Interviewer: How does a nanobody hold a surface that mixes aromatic rings, exposed backbone and charges of both signs? That is the problem posed by this PPIase domain of bovine FKBP9.

The target sequence is: GDFLRYHYNGTLLDGTFFDSSYSRNRTFDTYIGQGYVIPGIDEGLLGVCIGEKRRIVVPPHLGYGEEGRGNIPGSAVLVFDIHVIDFH

The starting nanobody is: EVQLVESGGGLVQAGGSLRLSCVASGITIGIGPMAWYRQPPGNERDWVATIGVRRIDYADSVKGRFTVSRDNAKNTLYLQMNSLEPEDTATYYCWDNRDDIWGQGTLVTVSS

Backbone model:
Amino acid sequence: GDFLRYHYNGTLLDGTFFDSSYSRNRTFDTYIGQGYVIPGIDEGLLGVCIGEKRRIVVPPHLGYGEEGRGNIPGSAVLVFDIHVIDFH
Amino acid sequence: EVQLVESGGGLVQAGGSLRLSCVASGITIGIGPMAWYRQPPGNERDWVATIGVRRIDYADSVKGRFTVSRDNAKNTLYLQMNSLEPEDTATYYCWDNRDDIWGQGTLVTVSS
């Protein structure tokens, strides 16, 4: 899998933000397609190009499930707005 | 403020075991990958293990002896170290990929 550098905003279906790389002033840099991130993101970013903006809608079973995680409630559908900056 | 604090280091004889803890505050662990690194005295920091959402990887030198785990309710990452060898002597650090922060480290000394 490729090593991606990307910005993202994560929101619930109602538009409530739960996470953002922009608020940290730093891209999120990780391998994609290898299980380091939730399956919805691993699968949703396959085939991206540098500079691409992509919206990924992640059902709970491809996200954080019925239990949730931190400020992400259980059984949440997650919406990620991704801007791919670079990959290697 | 985002902070990682390691604990559980100490002096142990070869063949012994230790469990290290990395307690996070100001962030939620388990969102993105986290890792353990170690810095032997007088040497560079070496990768030990990475834990992602569905995947755990170990350096060859520790595979089979060390186990990473995560307790999301306690916001804590663990490193269980078994069959310790003198070569495992190092300061051990946890690292969070999402926020790119490091703990201050905990010293493990393995005597022969």

Designer: Every structure and outcome here is a computational prediction, and none comes from an assay. Numbering runs sequentially along each chain, with no antibody scheme. Initially, the binder's CDR1 lies by target Arg69, CDR2 follows target Gln34 to Pro39, and CDR3 meets target Asp19, Arg24 and Arg26.

Interviewer: Would changing the binder's valine 53 to alanine and aspartate 99 to alanine mature affinity?

Designer: Yes, predicted affinity improves, and this candidate becomes the current lead. In CDR2, Ala53 keeps the backbone hydrogen bonds to target Gly35 and Tyr36 and still touches Val37 and Ile38, though it no longer rests against Tyr36. In CDR3, Ala99 gives up a salt bridge to target Arg24. These losses don't explain the gain, and neither substitution can be credited alone.

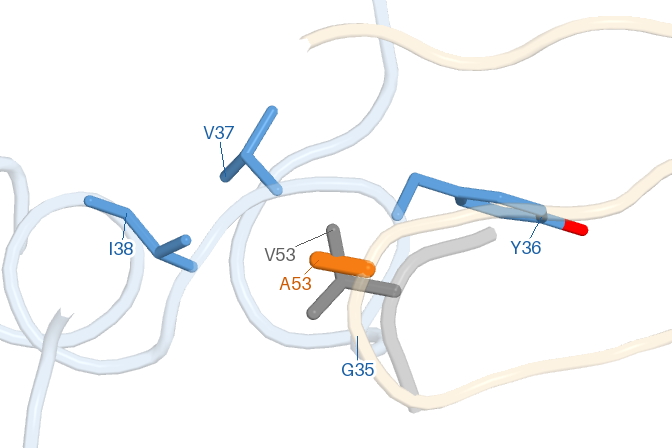
Valine 53 to alanine, with the old side chain gray, the new one orange, and target Gly35, Tyr36, Val37 and Ile38 blue. Only one of the repeated predictions is pictured each time, with dashes for its possible hydrogen bonds; the text counts only contacts that most of the models share.

Interviewer: Could isoleucine 29 to asparagine cost the binder some grip?

Designer: Yes, the predicted grip loosens sharply, and the candidate has no reliable placement. Binder Ile29 only grazes target Arg69, so contacts explain little. Its hydrophobic side chain may support the shape of CDR1.

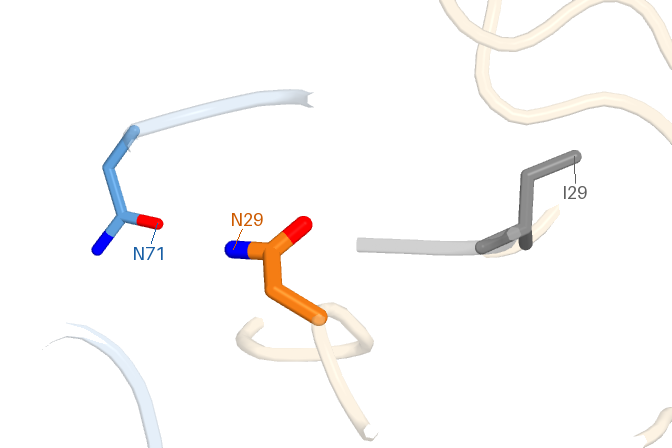
Isoleucine 29 to asparagine, overlaid on the earlier design's pose, near target Asn71.

Interviewer: Does isoleucine 29 to glutamate, with arginine 55 to glutamine, outperform the current lead?

Designer: No, it is predicted to underperform badly, with an uncertain binding position. In the lead, binder Arg55 hydrogen-bonds to the backbone of target Gln34 and lies against Gly35 and Tyr36. Either substitution could be responsible, though position 29 again turns polar.

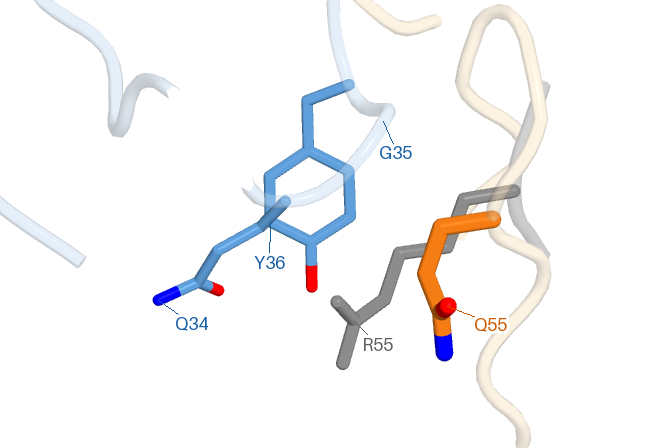
Arginine 55 to glutamine beside target Gln34, Gly35 and Tyr36.

Interviewer: Would arginine 55 to serine, with asparagine 97 to serine, be affinity-maturing?

Designer: No, computed affinity erodes greatly. Binder Ser55 bonds to the backbone of target Gln34 and Gly35 but loses arginine's packing. Binder Asn97 touches target Phe28 and bonds to the Asp29 backbone, whereas Ser97 just brushes Phe28. Binder Arg54 gains a salt bridge to target Asp42, but the shorter side chains may leave too much surface uncovered.

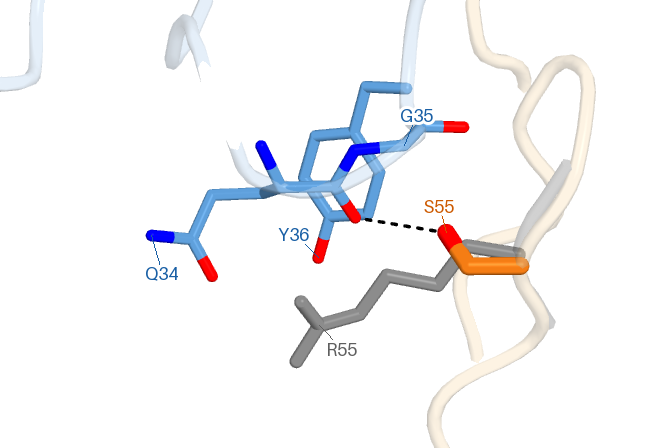
Arginine 55 to serine beside target Gln34, Gly35 and Tyr36.

Interviewer: Could arginine 55 to histidine and arginine 98 to glutamine weaken the hold?

Designer: Yes, the modelled hold is far weaker, and no dependable pose emerges. The lead's Arg98 forms a salt bridge with target Asp19 and lies against Arg24 and Phe28. Glutamine lacks that charge, but CDR2 changes too, so the cause is unresolved.

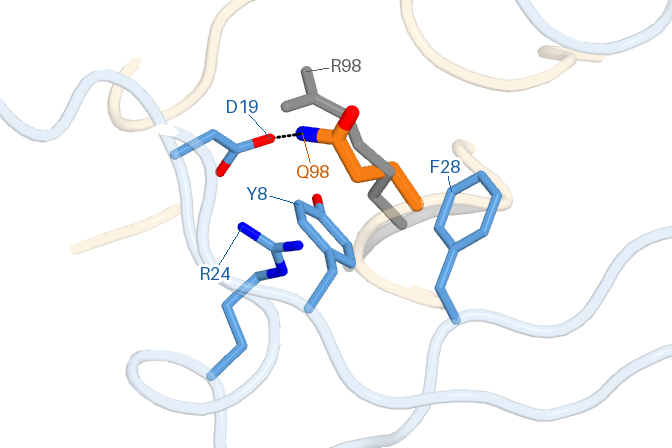
Arginine 98 to glutamine among target Tyr8, Asp19, Arg24 and Phe28.

Interviewer: Does asparagine 97 to glutamate, with arginine 98 to tyrosine, bind better than the current lead?

Designer: No, predicted binding is much worse. Binder Tyr98 hydrogen-bonds to target Asp19 and Arg24 and touches Phe28, but cannot form a salt bridge. Binder Glu97 loses the bond to target Asp29, and binder Asp100 loses its salt bridge to target Arg26. The new hydrogen bonds apparently cannot compensate.

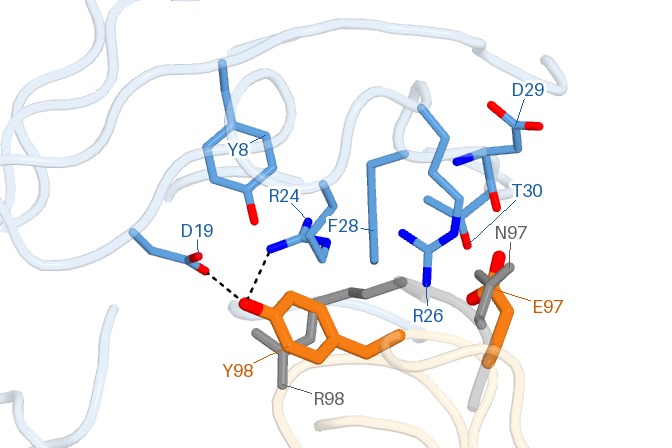
Arginine 98 to tyrosine and asparagine 97 to glutamate, near target Asp19, Arg24, Phe28 and Asp29.

Interviewer: Would arginine 54 to histidine and asparagine 97 to arginine mature affinity?

Designer: No, expected affinity declines. Binder Arg97 keeps its predecessor's contacts and reaches target Thr30. Binder His54 stays against target Pro39 and bonds to the Gly63 backbone, but binder residues 53 and 54 both lose their backbone bonds to target Gly35. That unpairing may account for the decline.

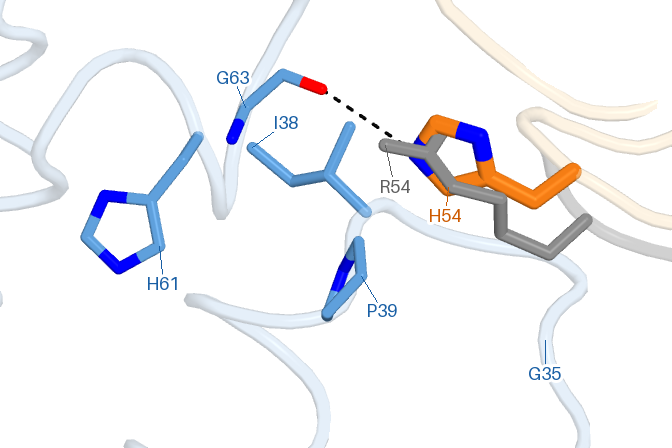
Arginine 54 to histidine near target Gly35, Pro39 and Gly63.

Interviewer: Could glycine 52 to asparagine, with alanine 53 to proline, loosen the grip?

Designer: Yes, drastically in the prediction, which cannot place the binder with confidence. Proline has no amide hydrogen, so it could disrupt the pairing with target Gly35 and Tyr36. Binder Gly52 only skims those residues, but an added side chain might crowd them.

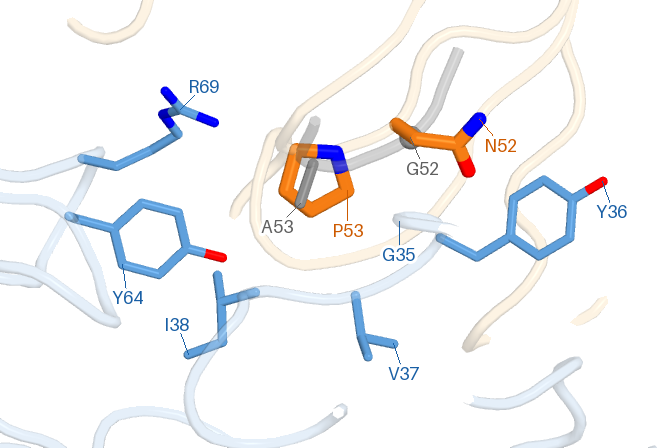
Glycine 52 to asparagine and alanine 53 to proline, near target Gly35, Tyr36, Val37 and Ile38.

Interviewer: Does arginine 98 to methionine, with aspartate 100 to glutamate, beat the current lead?

Designer: No, its computed binding falls far short. Binder Met98 nestles against target Tyr8 and Phe28 but leaves Asp19 without its salt bridge. Binder Glu100 keeps the bridge to target Arg26 while approaching the similarly charged Asp29. Both changes could hurt electrostatically.

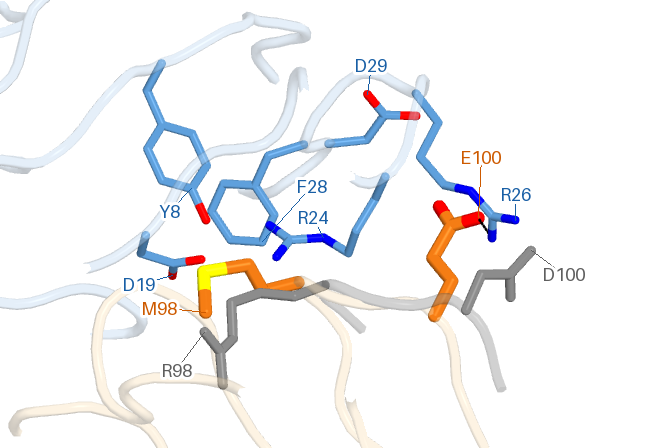
Arginine 98 to methionine and aspartate 100 to glutamate, near target Tyr8, Asp19, Arg26, Phe28 and Asp29.

Interviewer: Would glycine 30 to aspartate and threonine 50 to phenylalanine improve affinity?

Designer: No, predicted affinity drops steeply, and the pose is unresolved. In the lead, the backbone of binder Gly30 bonds to target Arg69, and binder Thr50 sits against target Tyr36. Both substitutions add bulk where room may be scarce.

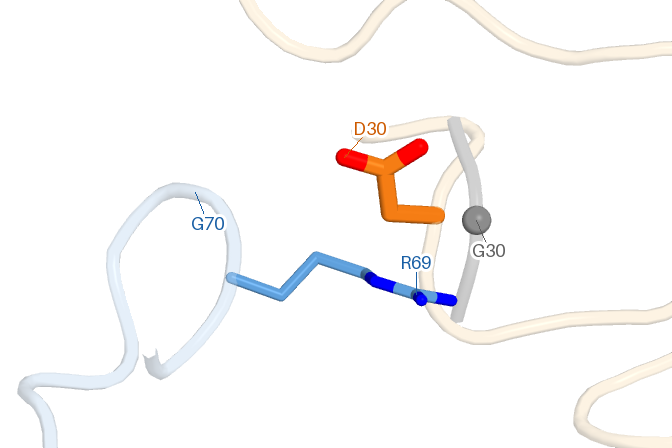
Glycine 30 to aspartate beside target Arg69 and Gly70.

Interviewer: Could arginine 98 to glutamate, alone, cost some grip?

Designer: Yes, a great deal of modelled grip. Binder Glu98 turns arginine's like-charge encounter with target Arg24 into a salt bridge, but now faces the negative Asp19. Binder Pro33 also loses touch with target Phe28. I infer that complementing Asp19 matters more than complementing Arg24.

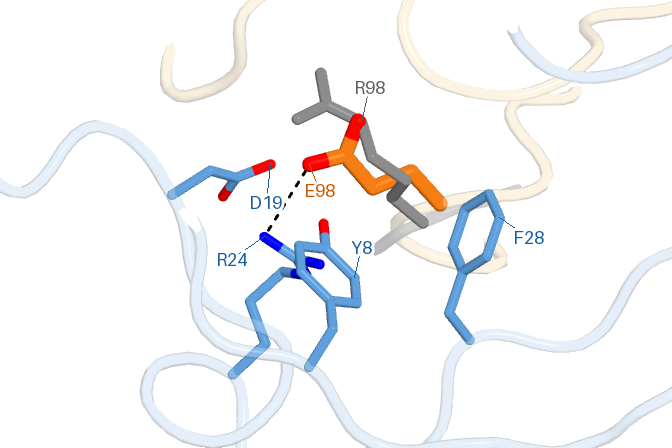
Arginine 98 to glutamate among target Tyr8, Asp19, Arg24 and Phe28.

Interviewer: Does aspartate 100 to arginine outperform the current lead?

Designer: No, they are predicted to perform alike, so the lead keeps aspartate. Binder Arg100 trades the salt bridge with target Arg26 for one with Asp29 and hydrogen-bonds to Thr27, while staying close to the positive Arg26. With a partner available for either charge, gains and losses plausibly cancel.

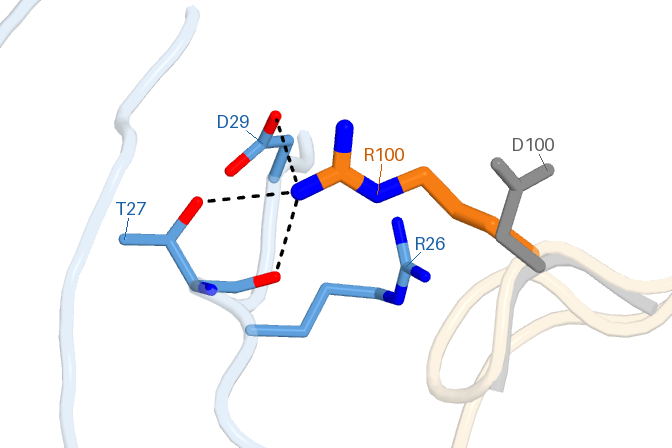
Aspartate 100 to arginine beside target Arg26, Thr27 and Asp29.

Interviewer: Would proline 33 to leucine, with arginine 54 to leucine, count as affinity maturation?

Designer: No, expected affinity erodes severely, with no trustworthy arrangement of the complex. The lead's Pro33 touches target Phe28 and Tyr36, while its Arg54 pairs with the target Gly35 backbone and touches Pro39. Leucine might disturb either loop, and this candidate cannot tell us which.

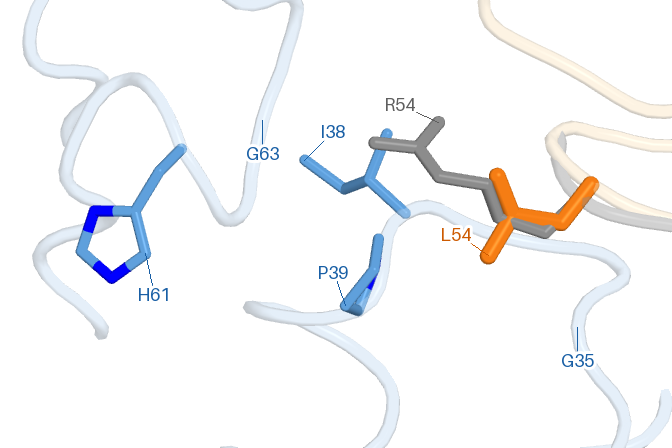
Arginine 54 to leucine near target Gly35, Ile38 and Pro39.

Interviewer: Could glycine 30 to aspartate weaken the grip by itself?

Designer: Yes, the predicted grip slackens greatly. Binder Asp30 gains a salt bridge to target Arg69, yet glycine's backbone bond to that residue disappears. Glycine may permit a loop conformation worth more than the charge pair. This substitution could also suffice to explain the earlier double change with Phe50.

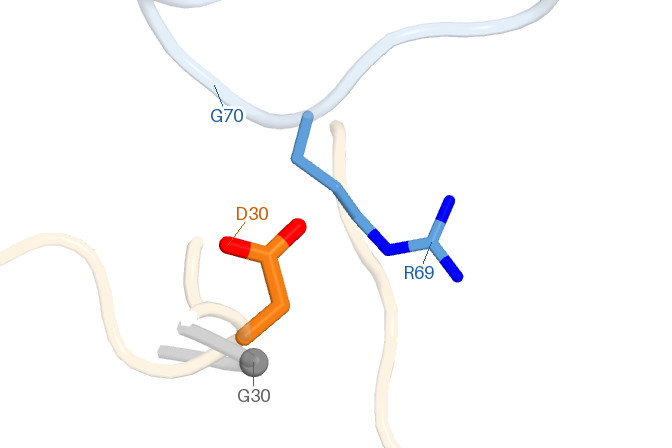
Glycine 30 to aspartate next to target Arg69 and Gly70.

Interviewer: Does arginine 98 to serine bind better than the current lead?

Designer: No, it underperforms in the prediction, though less severely than glutamate. Binder Ser98 retains the backbone bond to target Arg24 and contact with Phe28, but loses the Asp19 salt bridge. Binder Pro33 again parts from target Phe28. Removing the attraction to Asp19 seems less costly than replacing it with repulsion.

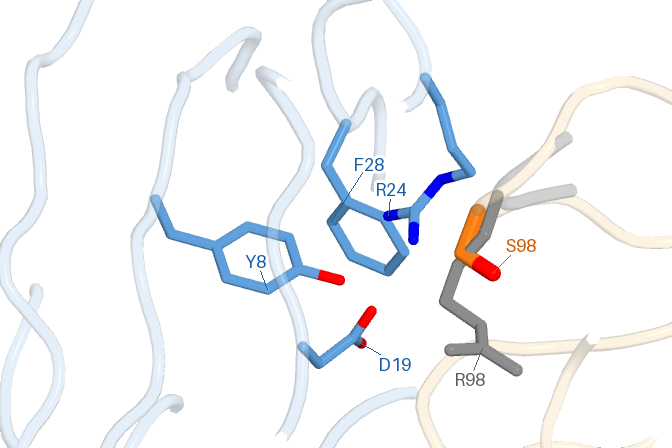
Arginine 98 to serine among target Tyr8, Asp19, Arg24 and Phe28.

Interviewer: Would isoleucine 31 to glutamine mature affinity?

Designer: Yes, predicted affinity rises greatly, and this becomes the current lead. In CDR1, Ile31 makes only glancing contact with target Asp19, Tyr64, Arg69 and Ile72. Gln31 hydrogen-bonds to the target's Arg69 backbone and Asn71, and lies against Arg69 and Ile72. Binder Asn97 also gains a bond to target Thr30. Glutamine's amide probably satisfies polar groups that isoleucine's hydrocarbon cannot.

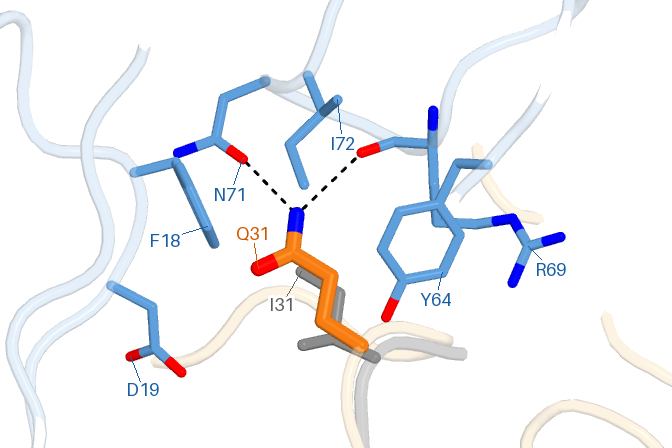
Isoleucine 31 to glutamine near target Tyr64, Arg69, Asn71 and Ile72.

Interviewer: Could proline 33 to glycine cost this lead some grip?

Designer: Yes, the computed grip loosens sharply, and the binder's position becomes uncertain. Glycine removes the ring that meets target Phe28 and Tyr36 and frees the backbone. Alongside the leucine candidate, this suggests that proline's compact, rigid shape matters.

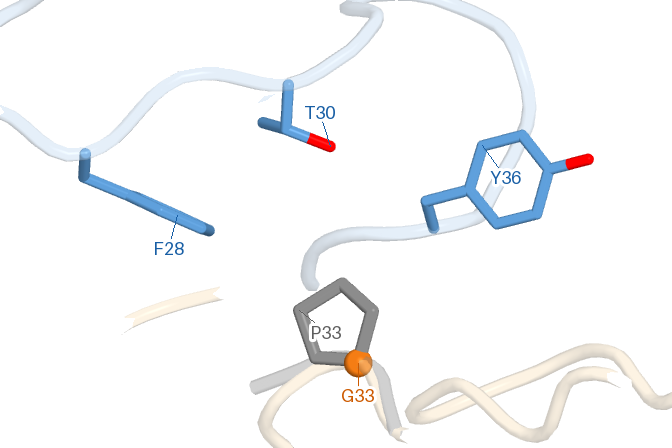
Proline 33 to glycine, overlaid on the earlier design's pose, near target Phe28, Thr30 and Tyr36.

Interviewer: Which design comes out best overall?

Designer: The one carrying valine 53 to alanine, aspartate 99 to alanine and isoleucine 31 to glutamine. It is predicted to bind far better than the start, with a confidently modelled interface.

Its sequence is: EVQLVESGGGLVQAGGSLRLSCVASGITIGQGPMAWYRQPPGNERDWVATIGARRIDYADSVKGRFTVSRDNAKNTLYLQMNSLEPEDTATYYCWDNRADIWGQGTLVTVSS

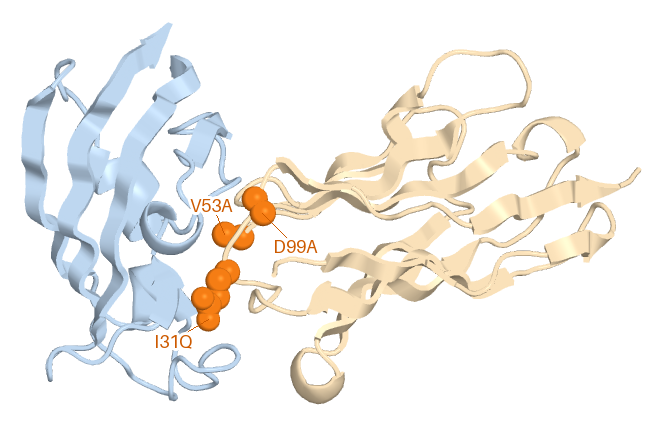
The whole final complex, with the target pale blue, the binder pale orange and the side chains that differ from the start as orange spheres.

Interviewer: What does this target want from a binder?

Designer: The predictions favor a CDR1 with hydrophobic Ile29, Gly30 bonding through its backbone to target Arg69, Gln31 offering an amide to the target's Arg69 to Ile72 loop, and Pro33 against target Phe28 and Tyr36.

In CDR2, they favor backbone pairing with target Gly35 and Tyr36, with room for a small Ala53. Binder Arg54, Arg55 and Asn97 look worth keeping, although they change only in combinations. In CDR3, they favor the long, positive Arg98 reaching target Asp19, while binder position 100 accepts aspartate or arginine.

They disfavor polar replacements at binder position 29, losing Pro33 or Arg98, and disturbing the backbone pairing. They also weigh against adding an acid just because a target arginine is nearby: at binder positions 30 and 98, the salt bridge forms and predicted binding still falls sharply.